# Reading an antibody interface with gacY

The starting design is an antibody Fv with no reliably predicted position on its target, the Rho GTPase-activating protein gacY of *Dictyostelium discoideum*. All structures and outcomes here are computed, so real binding may differ.

Target: APLEDVINRPDNPGEIPVLFEKGIAYLSRRGLQVEGLFRLSGANSQIKSLRQGFDQGEDVDLEDVEDVHTVAGLLKLYLRELPSPLFPFDLYSSFIEISKGEQTKPQKVESLKLLLSLLPPANKALSKHLFKFLGKVIENSSVNKMNSVNLSIVFAPNLLKDKEGNVMDAVADAQFVNQVVQLILDNINILF

Starting design: VH: QVQLVQSGAEVKKPGSSVKVSCKASGGTFSDYAMNWVRQAPGQGLEWIGQIIPIFGTAWYNAKFQGRVTITVDKSTTTAYMELSSLRSEDTAVYFCARGPYYDFWSGYFDYWGQGTTVTVSS VL: DIQMTQSPSSLSASVGDRVTITCKASQDISSYVAWYQQKPGKAPKFLIYAASSLQSGVPDRFSGSGSGTDFTLTISSLQPEDFATYFCQQYDSYPYTFGQGTKLEIK

Folding the sequences together gives this model.
């Protein structure tokens, strides 16, 4: 379902999907010190089952999940399966041009700030919650081994993609997609 | 085309160590997980562990934890598996096998090396 | 660890026969099963992922089915090159585990 439809459901009281709210809360308590968070995988069948529960409006209790990587996987799966990416298709070229451009990093950050302001309200809210949490993951990178480079590799393909892109275009753009996400991750306090 | 070429056969004494190499060519080495799988004579396949070259860290089947080290040299696109404190039951063919790491629903091995026979005998 | 149990451990068949090999998981793994073919002295060859999806280049006489705990590999009309050992593998969760193998021999 589109992100805006999910946040307007009666069983979704907050400004972001309840799946994400519960997932971030779980990982804030149990995940920040876990090596390979977001890189390693949980059980695929358990991730699928949890996703189905949230999709059906069930009151899913993540506290029963023992494997932290299952909850991390749940969040990544949600982002990947959005009908339109968190960073929408029509902004893809604008994000990539920031990465490819010759401006200084401060100038690129200013361009990112403007570009992020163009996100629809639901996308903007989810981005803020996600990236503020990823900032906490980065703060703990000496233990969890997930710095901004590692997180950009993991999250970039789940955050933005070219609607008309083929496999060869995706490979050619991968470095620029990773770089722009890394730039966001390196500047969370300024951008959110 | 993707090709995984392993080092040659080894004969080892109990208590020693073995290090097997797996050189990848014909693809993007750092975009995949490199796995190690062994097969004892007349027996099935057993997963040892994996390394994801982009992250440079490995994790292991608990059965081998403490005895196995998996590493990668990105400059030569070569993965290594070192198994220590060898025993006769470690006699097996050791395979490297590549699999996608970026796909949530992946964990299968689409390309395999030719295998390296390790014989542990007193 | 998830145990994968194949049956039969071996079977004999003739060219043209229909053959079915089964694999049972010790717990529900949805459809996260792959199948491999291995000839003597060779590395395994990847055939099927997601229980039923054929890898590109695999002949359509091979098929897979199943979900949950019970999975099958079927060869609809055996060819001479199909005599080999077949393994299932679960990739639902770490550690990845394999069935013990099914040796398919010419009768």
């Amino acid at each position: 379902a589109p992100l805006e439809d999910v946040i307007n459901r009666p069983d979704n009281p907050g400004e972001i999907p309840v799946l994400f709210e519960k997932g971030i809360a779980y990982l804030s308590r149990r995940g920040l010190q876990v090596e390979g968070l977001f890189r390693l995988s949980g059980a695929n069948s358990q991730i699928k089952s949890l996703r189905q529960g949230f999709d059906q409006g069930e009151d899913v209790d993540l506290e029963d999940v023992e494997d932290v990587h299952t909850v991390a996987g749940l969040l990544k799966l949600y982002l990947r399966e959005l009908p339109s990416p968190l960073f929408p298709f029509d902004l893809y070229s604008s994000f990539i041009e920031i990465s490819k451009g010759e401006q200084t990093k401060p100038q690129k950050v200013e361009s990112l700030k403007l570009l992020l302001s163009l996100l629809p309200p639901a996308n903007k809210a989810l981005s803020k919650h996600l990236f503020k949490f990823l900032g906490k993951v980065i703060e703990n990178s000496s233990v969890n081994k997930m710095n901004s480079v590692n997180l950009s590799i993991v999250f970039a393909p789940n955050l933005l993609k070219d609607k008309e892109g083929n496999v060869m275009d995706a490979v050619a753009d991968a470095q620029f997609v990773n770089q722009v996400v890394q730039l966001i991750l390196d500047n969370i306090n300024i951008l959110f | 085309q993707v090709q995984l070429v392993q080092s040659g056969a080894e004969v080892k004494k109990p208590g020693s160590s073995v290090k097997v190499s797996c050189k990848a060519s014909g693809g993007t080495f750092s975009d995949y997980a490199m796995n190690w799988v062994r097969q004892a004579p007349g027996q099935g396949l057993e997963w040892i562990g994996q390394i994801i070259p982009i992250f440079g860290t490995a994790w292991y089947n608990a059965k081998f934890q403490g005895r196995v080290t998996i590493t990668v040299d990105k400059s030569t696109t070569t993965a290594y598996m070192e198994l220590s404190s060898l025993r006769s039951e470690d006699t097996a063919v050791y395979f490297c096998a590549r699999g996608p790491y970026y796909d949530f629903w992946s964990g299968y091995f689409d390309y395999w090396g030719q295998g390296t026979t390790v014989t542990v005998s007193s | 660890d998830i145990q994968m149990t194949q049956s039969p451990s071996s079977l004999s068949a003739s060219v043209g026969d229909r053959v079915t090999i089964t694999c049972k998981a010790s717990q529900d793994i949805s459809s996260y099963v792959a199948w491999y073919q291995q000839k003597p002295g060779k590395a395994p060859k990847f055939l099927i992922y997601a229980a039923s999806s054929l890898q590109s280049g695999v002949p359509d006489r091979f098929s897979g089915s199943g979900s949950g705990t019970d999975f099958t590999l079927t060869i609809s009309s055996l060819q001479p090159e199909d005599f080999a050992t077949y393994f299932c593998q679960q990739y639902d969760s770490y550690p990845y585990t394999f069935g013990q193998g099914t040796k398919l021999e010419i009768k």

HC and LC mark the antibody's heavy and light chains; residues without either label belong to gacY. Numbering is sequential along each chain.

## HC Trp59→Asn and Phe104→Tyr

Problem: What follows from shrinking a CDR-H2 residue and adding a hydroxyl in CDR-H3?

Solution: The pair is predicted to improve binding greatly, making this mutant the current lead. The Fv now settles with HC Tyr104 against hydrophobic Ile47 and Leu77, while HC Asn59 grazes Leu40. Neither mutation can be credited alone.

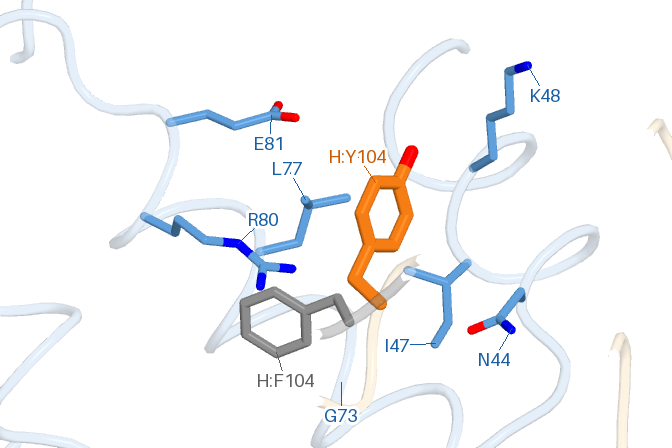
HC Phe104→Tyr near Ile47 and Leu77, with the old side chain gray, the new orange and target residues blue. Throughout, dashed lines are the polar contacts of just the one model drawn; the discussion ignores those that don't recur across predictions.

## HC Tyr104→Phe, Tyr108→Ala and Tyr111→Ile

Problem: What happens when these CDR-H3 tyrosines become nonpolar residues?

Solution: Predicted binding hardly changes, so the lead stays. In a shifted pose, HC Phe104 keeps Ile47 and Leu77 and adds Gly73 and Lys76. HC Pro100 and, faintly, HC Ala108 reach Met168; HC position 111 remains out of contact.

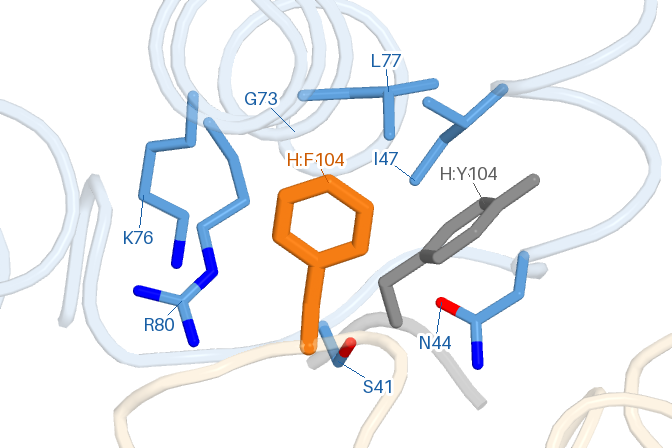
HC Tyr104→Phe with Ile47, Gly73, Lys76 and Leu77.

## HC Asn59→Tyr and Tyr104→Phe

Problem: How does a CDR-H2 ring combine with phenylalanine in CDR-H3?

Solution: Binding is expected to stay similar, and neither mutation is kept. HC Tyr59 rests more fully on Leu40, and HC Phe104 trades Ile47 for Gly73 and Lys76. HC Thr57 loses Arg39, perhaps offsetting any gain.

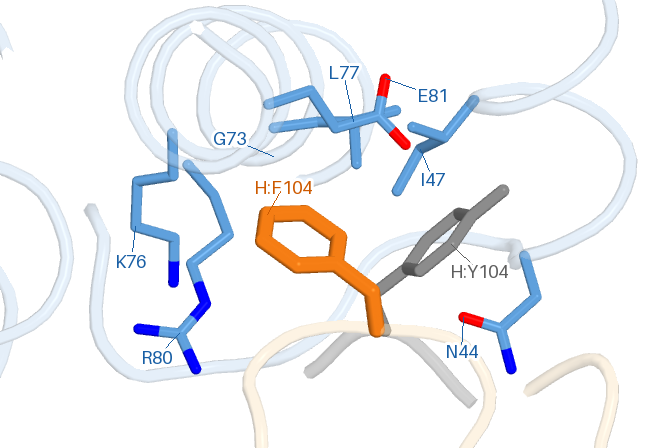
HC Tyr104→Phe beside Gly73, Lys76 and Leu77.

## HC Tyr104→Gln; LC Asp28→Gln

Problem: What does glutamine do in CDR-H3 and CDR-L1?

Solution: Modelled binding is level with the current lead, which stands. The pose differs: HC Gln104 exchanges hydrophobic packing for hydrogen bonds to Ser41, Asn44 and the Gly42 backbone. LC position 28 skims Lys48 instead of Ser45.

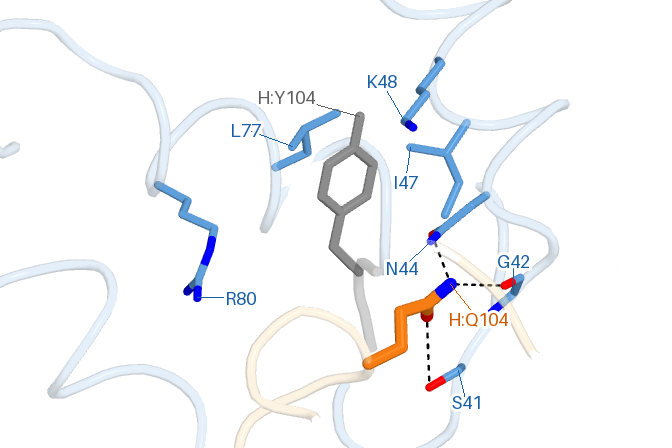
HC Tyr104→Gln with Ser41, Gly42 and Asn44.

## HC Tyr104→Phe and Tyr108→Pro

Problem: How does the phenylalanine fare alongside a CDR-H3 proline?

Solution: This mutant is predicted to improve binding slightly and takes the lead. HC Phe104 leaves Ile47, lying against Lys76, Leu77, Arg80 and Asn158. HC Pro108, like the tyrosine before it, makes no lasting contact but may stiffen the loop.

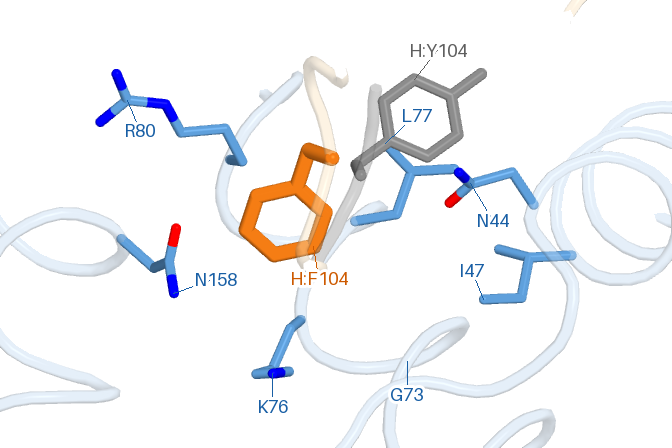
HC Tyr104→Phe among Lys76, Leu77, Arg80 and Asn158.

## HC Asp31→Tyr; LC Ser31→Asp and Ser93→Arg

Problem: What comes of redistributing charge across CDR-H1, CDR-L1 and CDR-L3?

Solution: A large improvement in binding is predicted, and all three carry forward. LC Asp31 turns a glancing contact with Lys48 into a salt bridge. LC Arg93 retains Ala43 and adds a hydrogen bond to Ser45. Previously unengaged HC position 31 hydrogen-bonds to Asn178, as HC Tyr101 now does to the Arg39 backbone. These polar pairings plausibly share the credit.

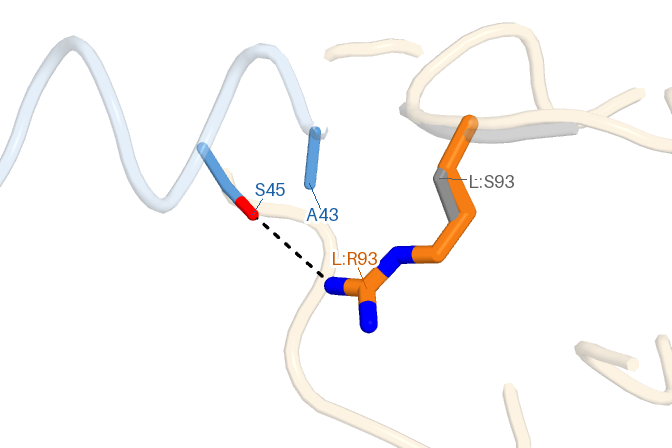
LC Ser93→Arg beside Ala43 and Ser45.

## HC Phe55→Val, Thr57→Asp and Asp103→Trp

Problem: Suppose CDR-H2 loses a ring and gains an acid, while CDR-H3 does the reverse?

Solution: The combination is predicted to impair binding and is dropped. HC Val55 keeps Arg39 but loses Asn150, Ile153 and Val154. HC Asp57 gains a salt bridge to Arg39, whereas HC Trp103 forfeits one to Arg80. The pose also shifts, and the hydrogen bonds from HC Tyr31 and Tyr101 disappear, so blame cannot be assigned to one mutation.

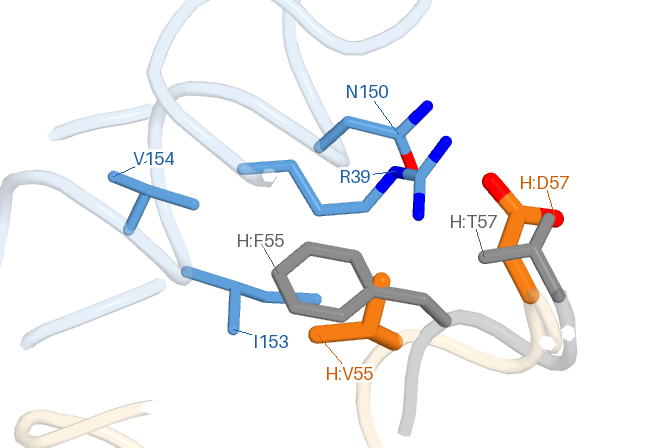
HC Phe55→Val and Thr57→Asp with Arg39, Asn150, Ile153 and Val154.

## HC Gly27→Tyr, Thr57→Glu and Phe104→Thr; LC Leu54→Arg

Problem: What results from mutating every HC CDR along with CDR-L2?

Solution: The set is predicted to improve binding slightly and is retained. HC Glu57 leans on Arg39 without threonine's hydrogen bond, and HC Thr104 brushes Arg80, whereas the lead's phenylalanine lay on Val154. HC Tyr27 and LC Arg54 stay unengaged. The benefit may come from new packing elsewhere: HC Thr28 and Tyr31 on Val171, and HC Tyr102 on Ile153.

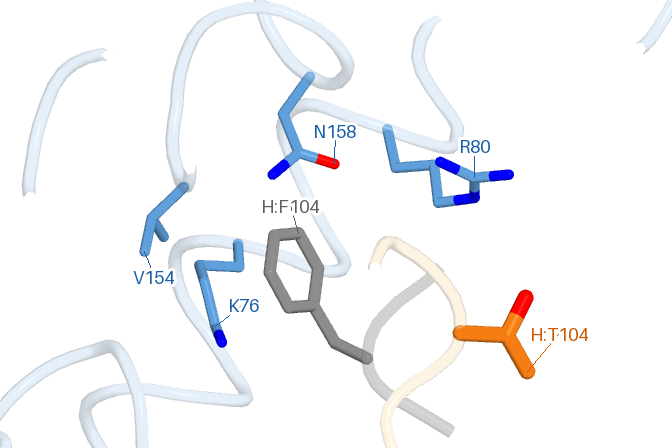
HC Phe104→Thr near Arg80 and Val154.

## HC Phe55→Val

Problem: What does this CDR-H2 mutation do alone?

Solution: Predicted binding is essentially unchanged, and the lead keeps phenylalanine. Valine holds Arg39 and Ile153 but loses Val154, while CDR-H3 gains hydrogen bonds to Arg80 and Asn44. Removing this ring therefore seems insufficient to explain the earlier setback.

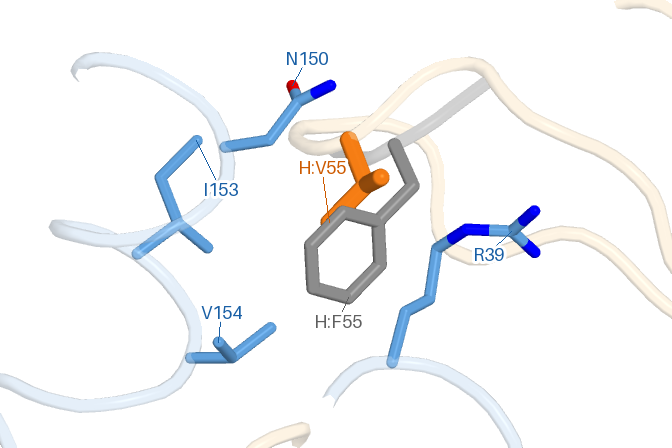
HC Phe55→Val with Arg39, Ile153 and Val154.

## HC Asn59→Glu

Problem: How does an acid fare at this CDR-H2 position?

Solution: No real change in binding is expected, so asparagine stays. It has no stable contact in the current lead, and glutamate only skims Leu40, which offers no complementary charge.

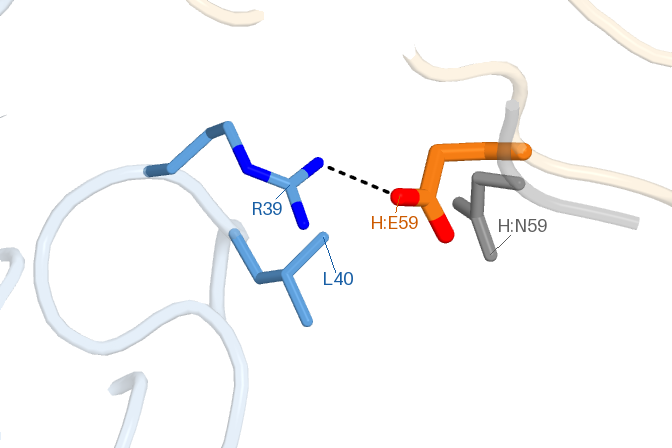
HC Asn59→Glu near Arg39 and Leu40.

## LC Asp31→Asn

Problem: What if this CDR-L1 acid becomes a neutral amide?

Solution: The mutant is predicted to bind about equally and is not adopted. The Lys48 salt bridge fades to a faint contact, but LC Tyr32 now lies against that lysine, possibly compensating.

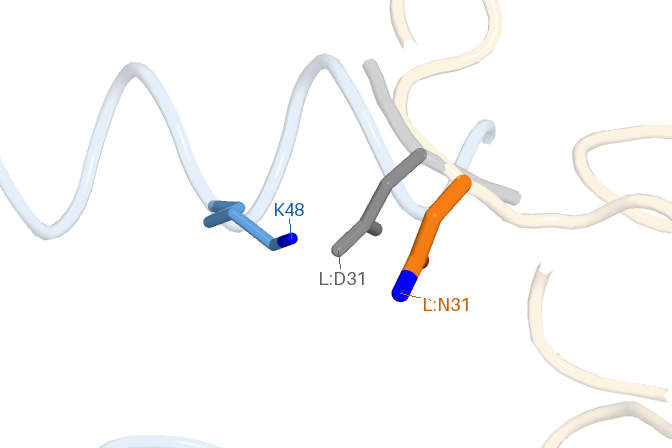
LC Asp31→Asn beside Lys48.

## HC Ala33→Tyr

Problem: What does extra bulk in CDR-H1 do?

Solution: It is predicted to improve binding slightly, giving a new lead. Neither residue consistently touches gacY, so the contacts leave this unexplained.

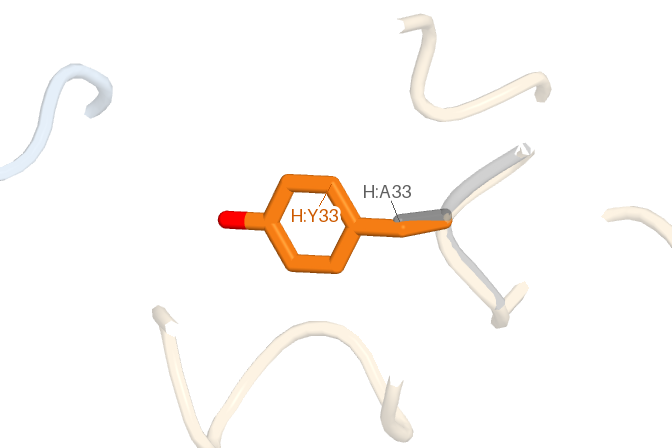
HC Ala33→Tyr, with no target residue near enough to draw.

## HC Trp105→Tyr; LC Ile29→His

Problem: How do a smaller CDR-H3 aromatic and a CDR-L1 histidine fare?

Solution: Together they are predicted to impair binding, and the lead stands. HC Trp105 covered Lys76, Leu77 and Arg80; tyrosine merely grazes Asn44. LC position 29 still brushes Ser45, but LC Ser30 and Tyr32 lose their packing there, and HC Ser106 loses its Asn44 hydrogen bond. New polar contacts elsewhere, including HC Glu57 with Arg39, apparently fail to compensate.

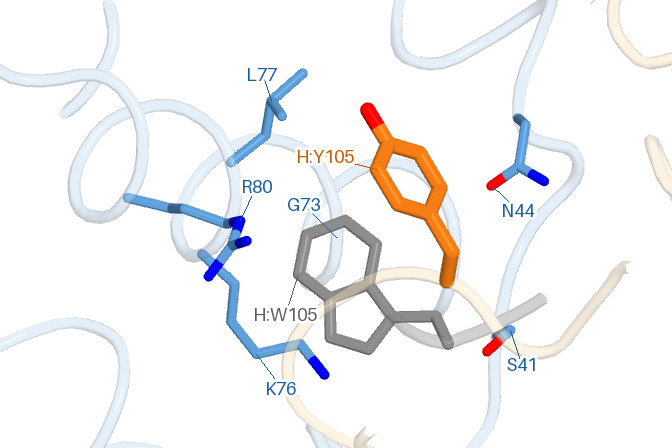
HC Trp105→Tyr with Asn44, Lys76, Leu77 and Arg80.

## HC Tyr33→Ser, Gln50→Tyr, Ile52→Tyr and Thr104→Tyr; LC Ala50→Ser

Problem: What follows from tyrosines in CDR-H2 and CDR-H3, with serines in CDR-H1 and CDR-L2?

Solution: These mutations are predicted to improve binding, and all are kept. HC Tyr104 rests on Arg80, which threonine scarcely reached; aromatic rings often suit arginine's flat, charged end. HC Tyr50 newly brushes Leu40, the other three positions remain unengaged, and HC Tyr102 loses a hydrogen bond to the Ile153 backbone. Individual contributions are unresolved.

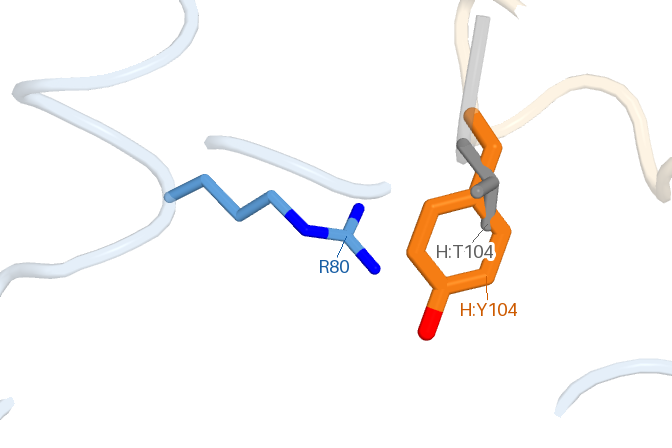
HC Thr104→Tyr beside Arg80.

## What gacY wants from a binder

That last mutant is the best overall, with a confidently modelled interface and far better predicted binding than the start.

Final design: VH: QVQLVQSGAEVKKPGSSVKVSCKASGYTFSYYSMNWVRQAPGQGLEWIGYIYPIFGEANYNAKFQGRVTITVDKSTTTAYMELSSLRSEDTAVYFCARGPYYDYWSGPFDYWGQGTTVTVSS VL: DIQMTQSPSSLSASVGDRVTITCKASQDISDYVAWYQQKPGKAPKFLIYSASSRQSGVPDRFSGSGSGTDFTLTISSLQPEDFATYFCQQYDRYPYTFGQGTKLEIK

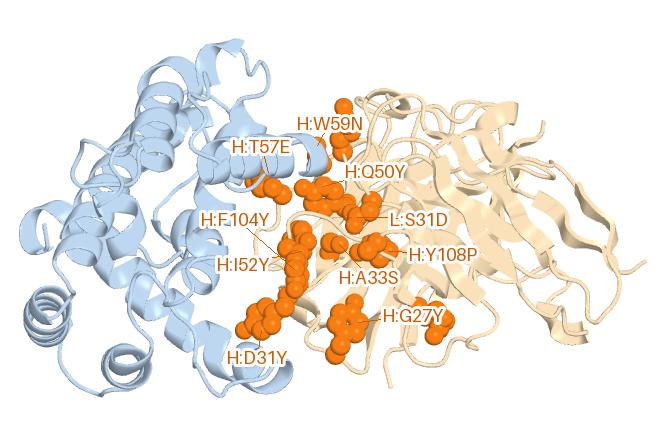
The final complex, with gacY pale blue, the antibody pale orange and side chains differing from the start as orange spheres.

The predictions favor aromatic and hydrophobic HC residues against gacY's helices: HC Ile54, Phe55 and Tyr102 around Ile153, and HC Tyr31 and Tyr101 on Val171. Valine is tolerated at HC position 55. HC Asp103 and Tyr104 meet Arg80, although HC position 104 accommodates several side chains.

Around Asn44, Ser45 and Lys48, they favor polar partners: LC Ser30, Asp31, Asp92 and Arg93, the LC Tyr91 backbone, and HC Ser106. The charge on LC Asp31 appears optional.

They disfavor the combinations that replaced HC Asp103 with tryptophan or HC Trp105 with tyrosine, though neither mutation was tested alone. Both mutants gained a salt bridge to Arg39 while losing packing and hydrogen bonds elsewhere, a trade the predictions suggest avoiding.